The target is a TyeA family type III secretion system gatekeeper subunit from Spartinivicinus, possibly a single domain of it: MYNKEQFFKDLLVLQDKSWVRANDIDNFVNALNLKDAEEVIGFLQQFKQLVREIPVEAFNDMDHRFNLLEAIQEALDIAIEKEEDELQ

The starting binder is a 124-residue nanobody (VHH): QVQLVESGGGSVQAGGSLRLSCAASGSISSFHAMAWFRQAPGKGREGVAVIRRRPHYADAVKGRFTISQDNAKNTLYLQMNSLKPEDTAMYYCAAKKYYRLLSTYFDPSSYDYWGQGTQVTVSS

Predicted complex (target, then binder):
């Protein structure tokens, strides 16, 4: 299970960016060395939910919280689309 | 550390067939994907065929080449039919250990393990 201490460390790295892109999420995911697409999708869904549970007031910038959630969702959409193409 | 060793290359006349093999020192079921790449003289390395859940092919080889794998033998295959002089190249086996979100499967920079290559020469 992805532990709370590692979550906060990863969140801080992403919060140091002025604008988070799917490429930044890609770099983060790649460091996990996960073999299967299902593991990556599950992880991104979990990470997205953990970010949503942080109160908006805890972010230095409300646009950054929204940007982070959008970047995670973009990464999810890419991963899901790649798997849908594989199944066809 | 995984080693990949290709075999089955050689010289053949146009219209002929060859079957390439890539023997892996470890379990190929542990890889996210495997692929064949090729490099012709004076050109960059290009993707030929990739296999994950199903096979994928470069347009230049669709309908002529078939990628397959035998997990029990830890071997990847490339059946090459209706060979053309343009297929002349060094052929490389490659393996991708982990899922990478933004990289494509035909991008050689995304592959972790490489064989030494086997030469295929197609004469007219």
């Amino acid at each position: 299970m992805y532990n709370k201490e590692q979550f906060f460390k990863d969140l801080l790295v992403l919060q140091d960016k002025s604008w988070v892109r799917a490429n930044d999420i890609d770099n983060f995911v790649n460091a996990l060395n996960l073999k299967d697409a299902e593991e990556v999708i599950g992880f991104l869904q979990q990470f997205k939910q953990l970010v949503r549970e942080i109160p908006v007031e805890a972010f230095n910038d409300m646009d950054h919280r929204f940007n982070l959630l959008e970047a995670i969702q973009e990464a999810l959409d890419i991963a899901i689309e790649k798997e849908e193409d594989e199944l066809q | 550390q995984v080693q990949l060793v290709e075999s089955g290359g050689g010289s053949v006349q146009a219209g002929g067939s060859l079957r390439l093999s890539c023997a892996a020192s470890g379990s190929i079921s542990s890889f996210h994907a495997m692929a064949w790449f090729r490099q012709a003289p004076g050109k960059g390395r290009e993707g030929v065929a990739v296999i994950r859940r199903r096979p994928h092919y470069a347009d230049a080889v669709k309908g002529r080449f078939t990628i397959s794998q035998d997990n029990a033998k830890n071997t990847l295959y490339l059946q090459m039919n209706s060979l053309k002089p343009e297929d002349t190249a060094m052929y490389y086996c490659a393996a991708k250990k982990y899922y990478r979100l933004l990289s494509t499967y035909f991008d050689p920079s995304s592959y972790d393990y490489w064989g030494q290559g086997t030469q295929v020469t197609v004469s007219s």

The site is mostly helical. It includes the target's nonpolar V40, A75, I78 and A79, the acidic D26, E38, E83, D85 and E86, and a loop from N33 to D36. The binder's CDR1 meets that loop, CDR2 faces the target's C-terminal end, and CDR3 reaches across the loop and helices. Numbering is sequential along each chain rather than by an antibody scheme.

All structures and outcomes here are computed predictions, not laboratory measurements. Every swap is in the binder, and each candidate is built on and compared with the running best, initially the starting design.

## Candidate 1

How does Y98F affect this binder?

Result: It is predicted to roughly match the running best, which stays in place.

In CDR3, Y98 rests against the target's N33 and L34, and phenylalanine does the same. The two side chains differ only by a hydroxyl, which therefore seems to add little here.

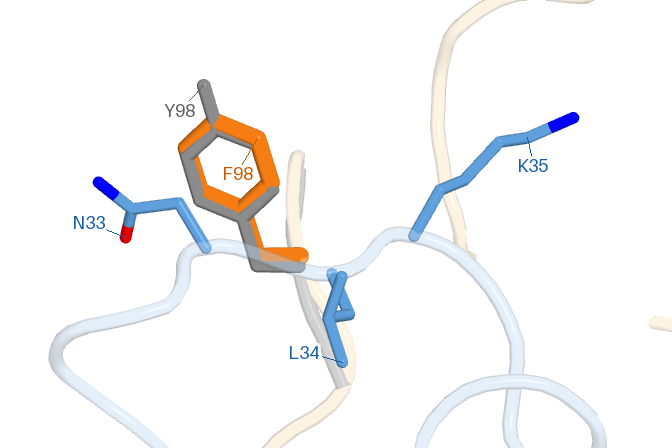
Y98F beside target N33, L34 and K35, with the old side chain gray, the new one orange and target residues blue. Here and below, any dashes link polar atoms that lie close in one sampled model; a bond that most other predictions lack is treated as absent in the text.

## Candidate 2

Is the L101M variant expected to keep, gain or lose binding?

Result: It is expected to lose binding and is set aside.

L101, in CDR3, nestles against the target's D26, A75, I78 and A79, while its backbone hydrogen-bonds to D26 and K82. The methionine variant cannot be placed on the target with confidence, so its contacts are unknown. Methionine is also nonpolar but is longer and more flexible, suggesting that shape matters too.

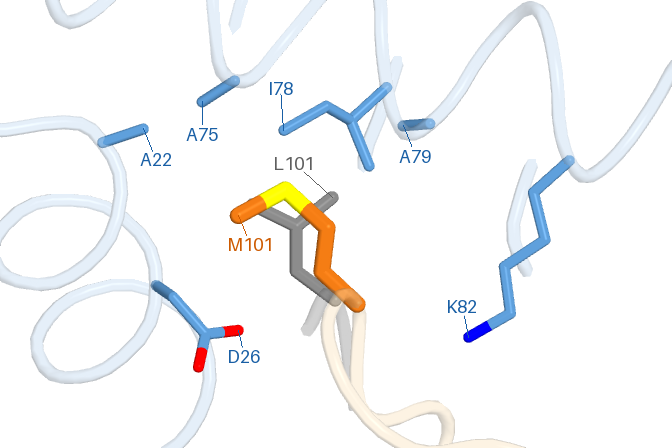
L101M with target D26, A75, I78, A79 and K82.

## Candidate 3

Is L101Y likely to make the binder stickier?

Result: No, it is predicted to be far less sticky and is dropped.

Again, no dependable binding arrangement emerges. A large ring with a polar tip may fit poorly where leucine sits against the target's A75, I78 and A79.

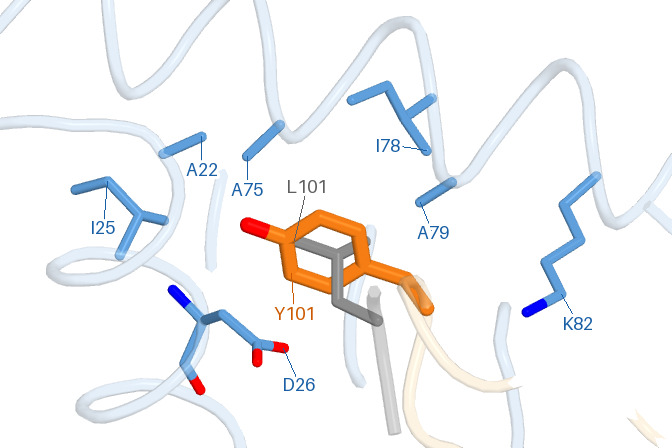
L101Y with target A22, D26, A75, I78 and A79.

## Candidate 4

Is L101E/S103M affinity-enhancing, affinity-reducing or affinity-neutral?

Result: It is predicted to be strongly affinity-reducing, so neither swap is kept.

The binder's S103, also in CDR3, only grazes the target's K82, and the variant's position is too uncertain to give new contacts. Glutamate at 101 would bring a negative charge to a nonpolar patch beside the target's acidic D26. That is a plausible cause, but S103M may share the blame.

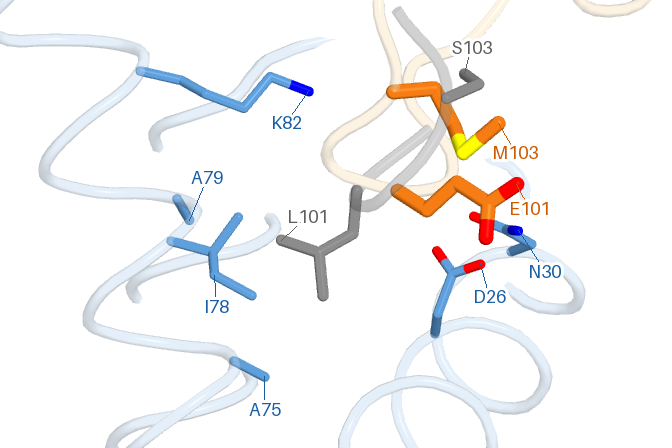
L101E/S103M laid onto the earlier design's pose, with target D26, N30, A75, I78 and K82.

## Candidate 5

How does L101I compare with the running best?

Result: It is predicted to do better and becomes the new running best.

Isoleucine keeps the backbone hydrogen bonds to the target's D26 and K82 and still touches D26, A75 and I78, while trading A79 for V40. Next door, the binder's R100 gives up a hydrogen bond to N33 and gains one to N27, plus a salt bridge with D26. Isoleucine is the size of leucine but branches closer to the backbone, which may seat this part of CDR3 more snugly.

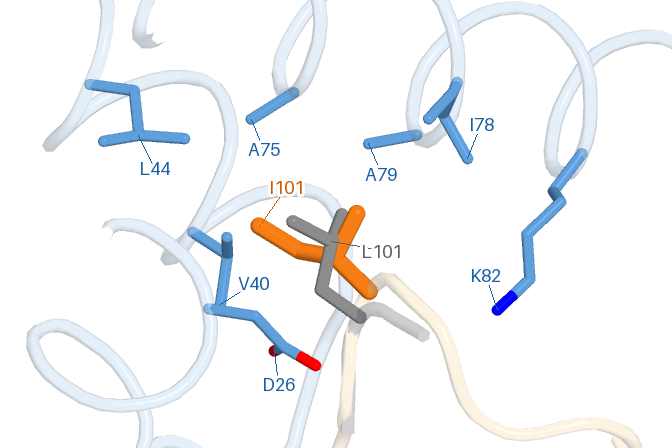
L101I with target D26, V40, L44, A75, I78 and A79.

## Candidate 6

Should Y98P keep, gain or lose binding?

Result: Binding is predicted to fall, and Y98 stays.

Proline still touches the target's N33 but no longer reaches L34, and in CDR2 the binder's R54 stops packing against E86. Losing the aromatic ring probably leaves the target loop less well covered, and proline may also constrain the CDR3 backbone.

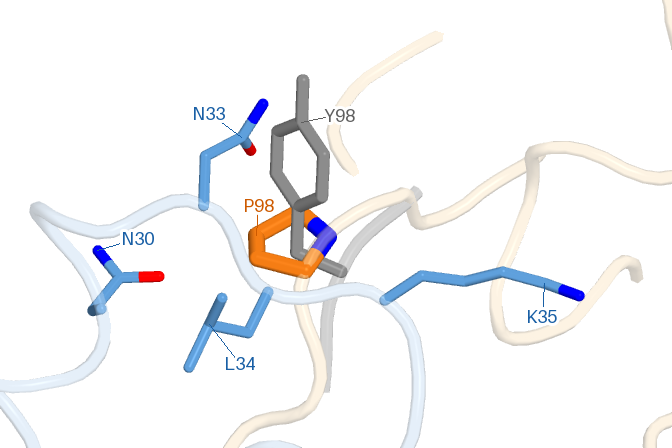
Y98P with target N30, N33, L34 and K35.

## Candidate 7

Does S30D/I101L make for a stickier binder?

Result: No, it is modelled as less sticky, and the running best keeps S30 and I101.

Position 30, in CDR1, only brushes the target's K35 as either serine or aspartate. Leucine at 101 returns from V40 to A79, the binder's R100 loses its links to D26 and N27, and Y99 loses contact with D36. This largely undoes the changes seen with L101I, although an effect of S30D cannot be excluded.

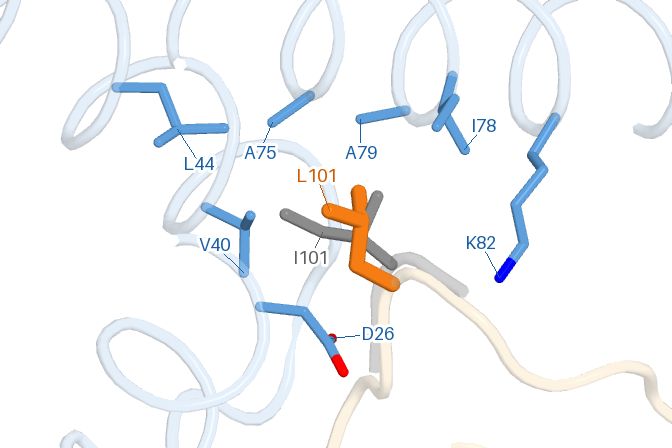
I101L with target D26, V40, A75, I78 and A79.

## Candidate 8

Does L102N enhance affinity, reduce it or leave it alone?

Result: It is computed to reduce affinity and is not carried forward.

L102, in CDR3, lies against the target's N23, D26 and I78 and makes a backbone hydrogen bond to D26. Asparagine exchanges all of this for a hydrogen bond to K82, and the binder's R100 loses its links to D26 and N27. New salt bridges from R53 and R54 to the target's E86 apparently do not make up for it, suggesting that nonpolar packing matters at 102.

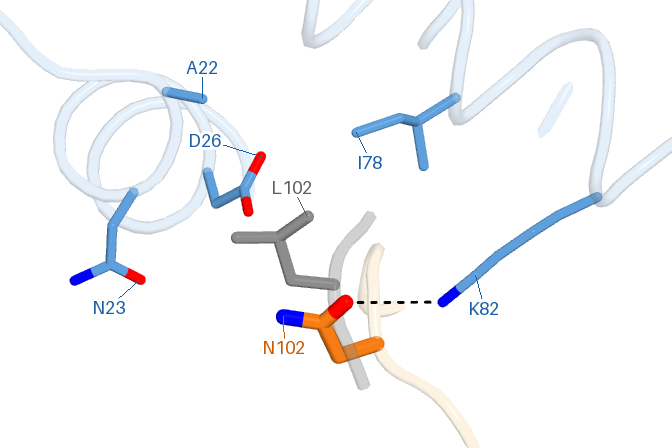
L102N with target A22, N23, D26, I78 and K82.

## Candidate 9

What does R53Y do to this binder?

Result: It is predicted to perform about the same, so the running best is unchanged.

R53, in CDR2, forms salt bridges with the target's E38 and E83. Tyrosine loses these but preserves the packing and backbone hydrogen bond to E86. Exposed salt bridges compete with water and often add little net stability, which may explain the tolerance.

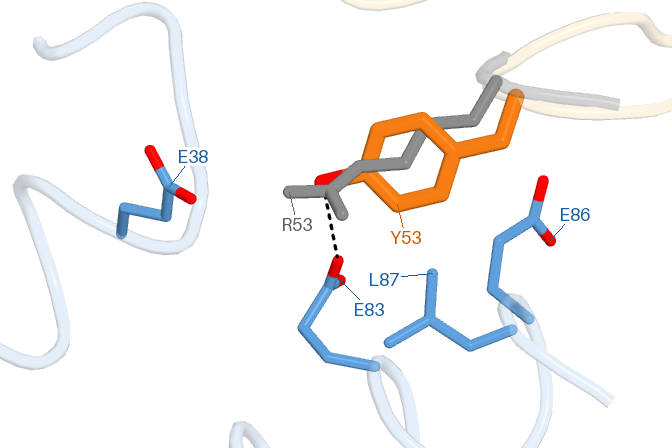
R53Y with target E38, E83, E86 and L87.

## Candidate 10

Would R52K/Y99F be expected to keep, gain or lose binding?

Result: It is expected to keep about the same binding, and neither swap is adopted.

In CDR2, lysine at 52 retains arginine's salt bridge and packing with the target's E86 but loses E83. In CDR3, phenylalanine at 99 keeps the backbone pairing with L34 and the packing on D36, A37 and V40. It adds a backbone bond to K35 and contact with A79 and K82. Elsewhere, the binder's R53 gains L87 and R100 loses N27. Each swap may be harmless, or their effects may cancel.

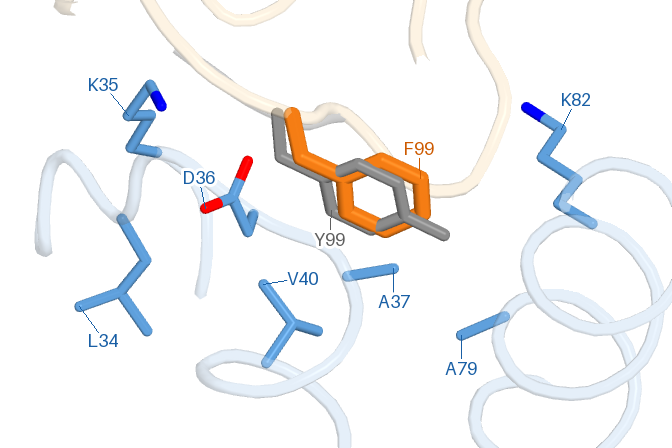
Y99F with target L34, K35, D36, A37, V40, A79 and K82.

## Candidate 11

Will Y98G make the binder stickier?

Result: No, the prediction is for a less sticky binder, and the swap is discarded.

Glycine has no side chain to lay against the target's N33 and L34, and it only skims L34 and K35. The binder's Y99 gains a backbone bond to K35, while R53 stops packing on E86. As with proline, the missing ring is a likely cause, perhaps compounded by a looser CDR3.

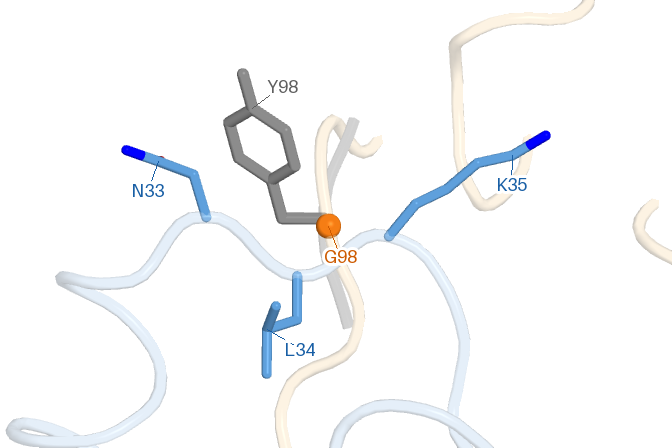
Y98G with target N33, L34 and K35.

## Candidate 12

Is R53K/R100Q best described as affinity-enhancing, affinity-reducing or affinity-neutral?

Result: It is predicted to be affinity-enhancing, and both swaps join I101 in the running best.

Lysine at 53 reproduces arginine's contacts with the target's E38, E83 and E86. Glutamine at 100 keeps the packing on N30 and the backbone bond to K82, but loses the D26 salt bridge and the N27 hydrogen bond. These contacts do not explain the gain, and neither swap can be credited alone. The links from R100 to D26 and N27 do appear dispensable.

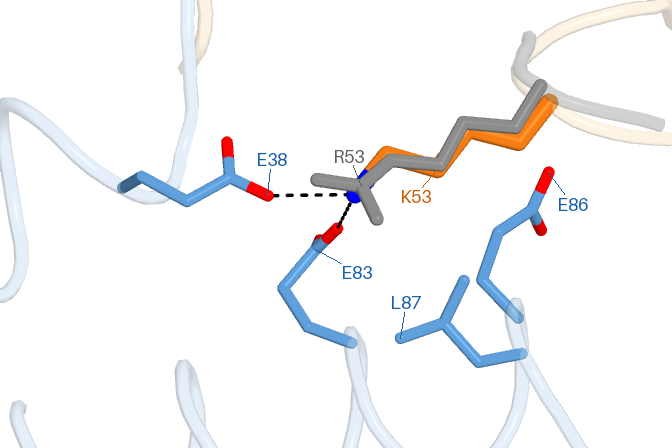
R53K with target E38, E83, E86 and L87.

## Candidate 13

How does R52E fare against the running best?

Result: It is predicted to underperform, so R52 remains.

R52 forms salt bridges with the target's E83 and E86. Glutamate removes them and puts a negative charge close to E86. The binder's Y105 gains a hydrogen bond to E86, but the lost attraction and added repulsion probably outweigh it.

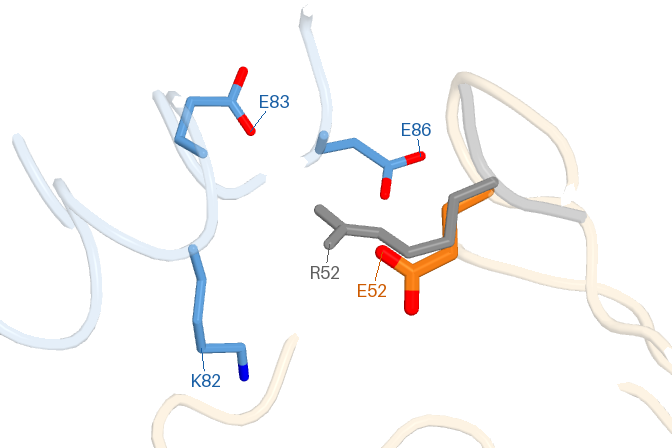
R52E with target K82, E83 and E86.

## Candidate 14

Is Y105K expected to keep, gain or lose binding?

Result: A large loss is expected, and the swap is left out.

Y105, in CDR3, lies against the target's K82. Lysine abandons that contact for a salt bridge with D85. The binder's R52 also loses its salt bridge with E83, while R54 and Y99 gain hydrogen bonds to the backbone of Q88 and K35, respectively. A ring resting on K82 seems to be worth much more than the new charge pair.

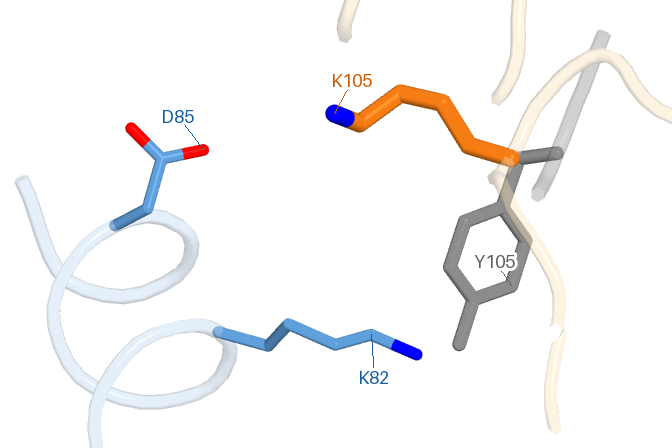
Y105K with target K82 and D85.

## Candidate 15

Is I101F/S103N likely to give a stickier binder?

Result: No, it is predicted to be far less sticky, and both swaps are dropped.

Phenylalanine keeps isoleucine's packing partners and adds the target's V29, but its backbone bond moves from D26 to N30. Asparagine at 103 loses the backbone bond to K82 that serine makes in the running best. The binder's Q100 also loses its bond to K82, and L102 loses its N23 packing and D26 bond. The bulky ring may push CDR3 out of position, in keeping with L101Y, though S103N could contribute.

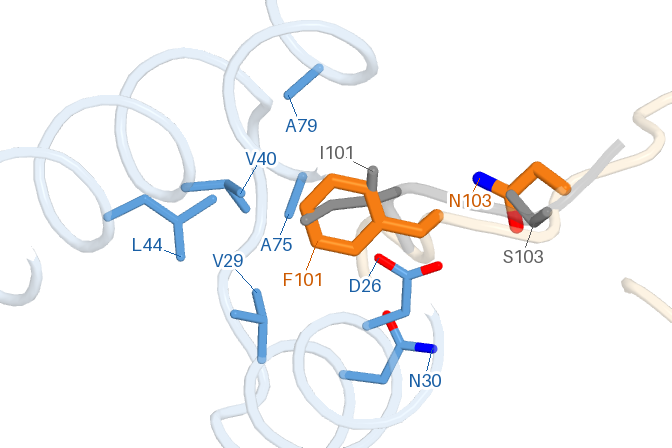
I101F/S103N with target D26, V29, N30, V40, A75 and A79.

## Candidate 16

Does Y98K enhance affinity, reduce it or have no effect?

Result: It is predicted to reduce affinity, so Y98 is retained.

Lysine packs against and hydrogen-bonds to the target's N30 and N33, and the binder's Y99 gains a backbone bond to K35. However, position 98 no longer packs against L34. Proline and glycine lose that packing too, whereas phenylalanine keeps it, pointing to the value of a ring against L34.

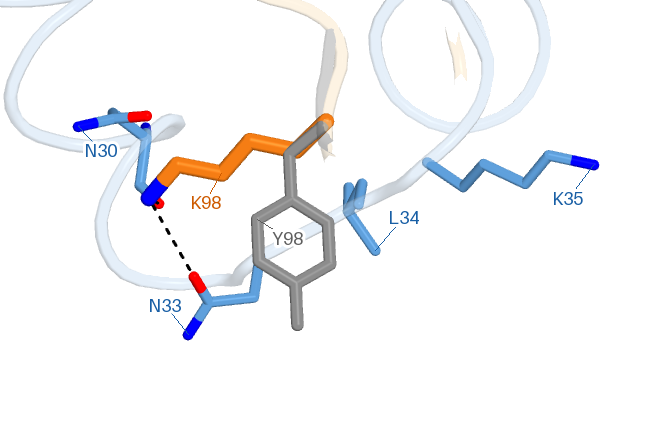
Y98K with target N30, N33, L34 and K35.

## What the predictions favor

The best design overall is candidate 12, carrying R53K/R100Q/L101I: QVQLVESGGGSVQAGGSLRLSCAASGSISSFHAMAWFRQAPGKGREGVAVIRKRPHYADAVKGRFTISQDNAKNTLYLQMNSLKPEDTAMYYCAAKKYYQILSTYFDPSSYDYWGQGTQVTVSS

It is predicted to bind far better than the starting design, with moderate confidence in the modelled interface.

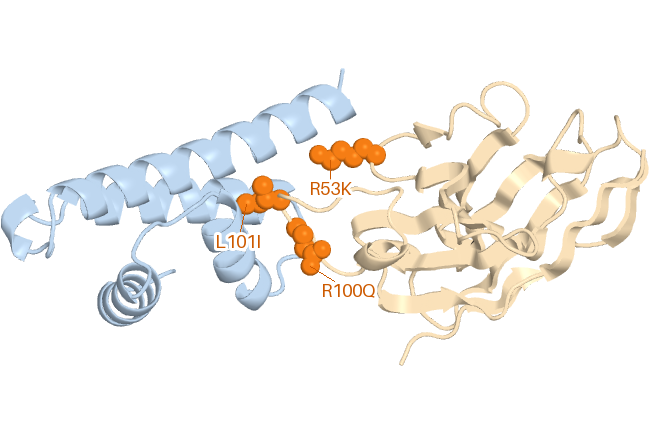
The final complex, with the target pale blue, the binder pale orange and side chains that differ from the start as orange spheres.

The predictions favor a closely fitted CDR3. Position 101 wants a compact, branched nonpolar side chain against the target's V40, A75, I78 and A79, with isoleucine the best tried. Leucine suits 102, beside N23 and I78, and backbone bonds tie this stretch to D26 and K82. Aromatic rings are favored at 98, against N33 and L34, and at 105, against K82. Both residues tried at 99 are aromatic and pair their backbone with L34.

In CDR2, a positive charge suits 52, facing the target's E83 and E86. Position 53 is more forgiving, and lysine there is favored in combination with glutamine at 100.

The predictions argue against long, bulky or acidic side chains at 101, an acid at 52, and trading away the packing at 98, 102 or 105, even for new hydrogen bonds or salt bridges.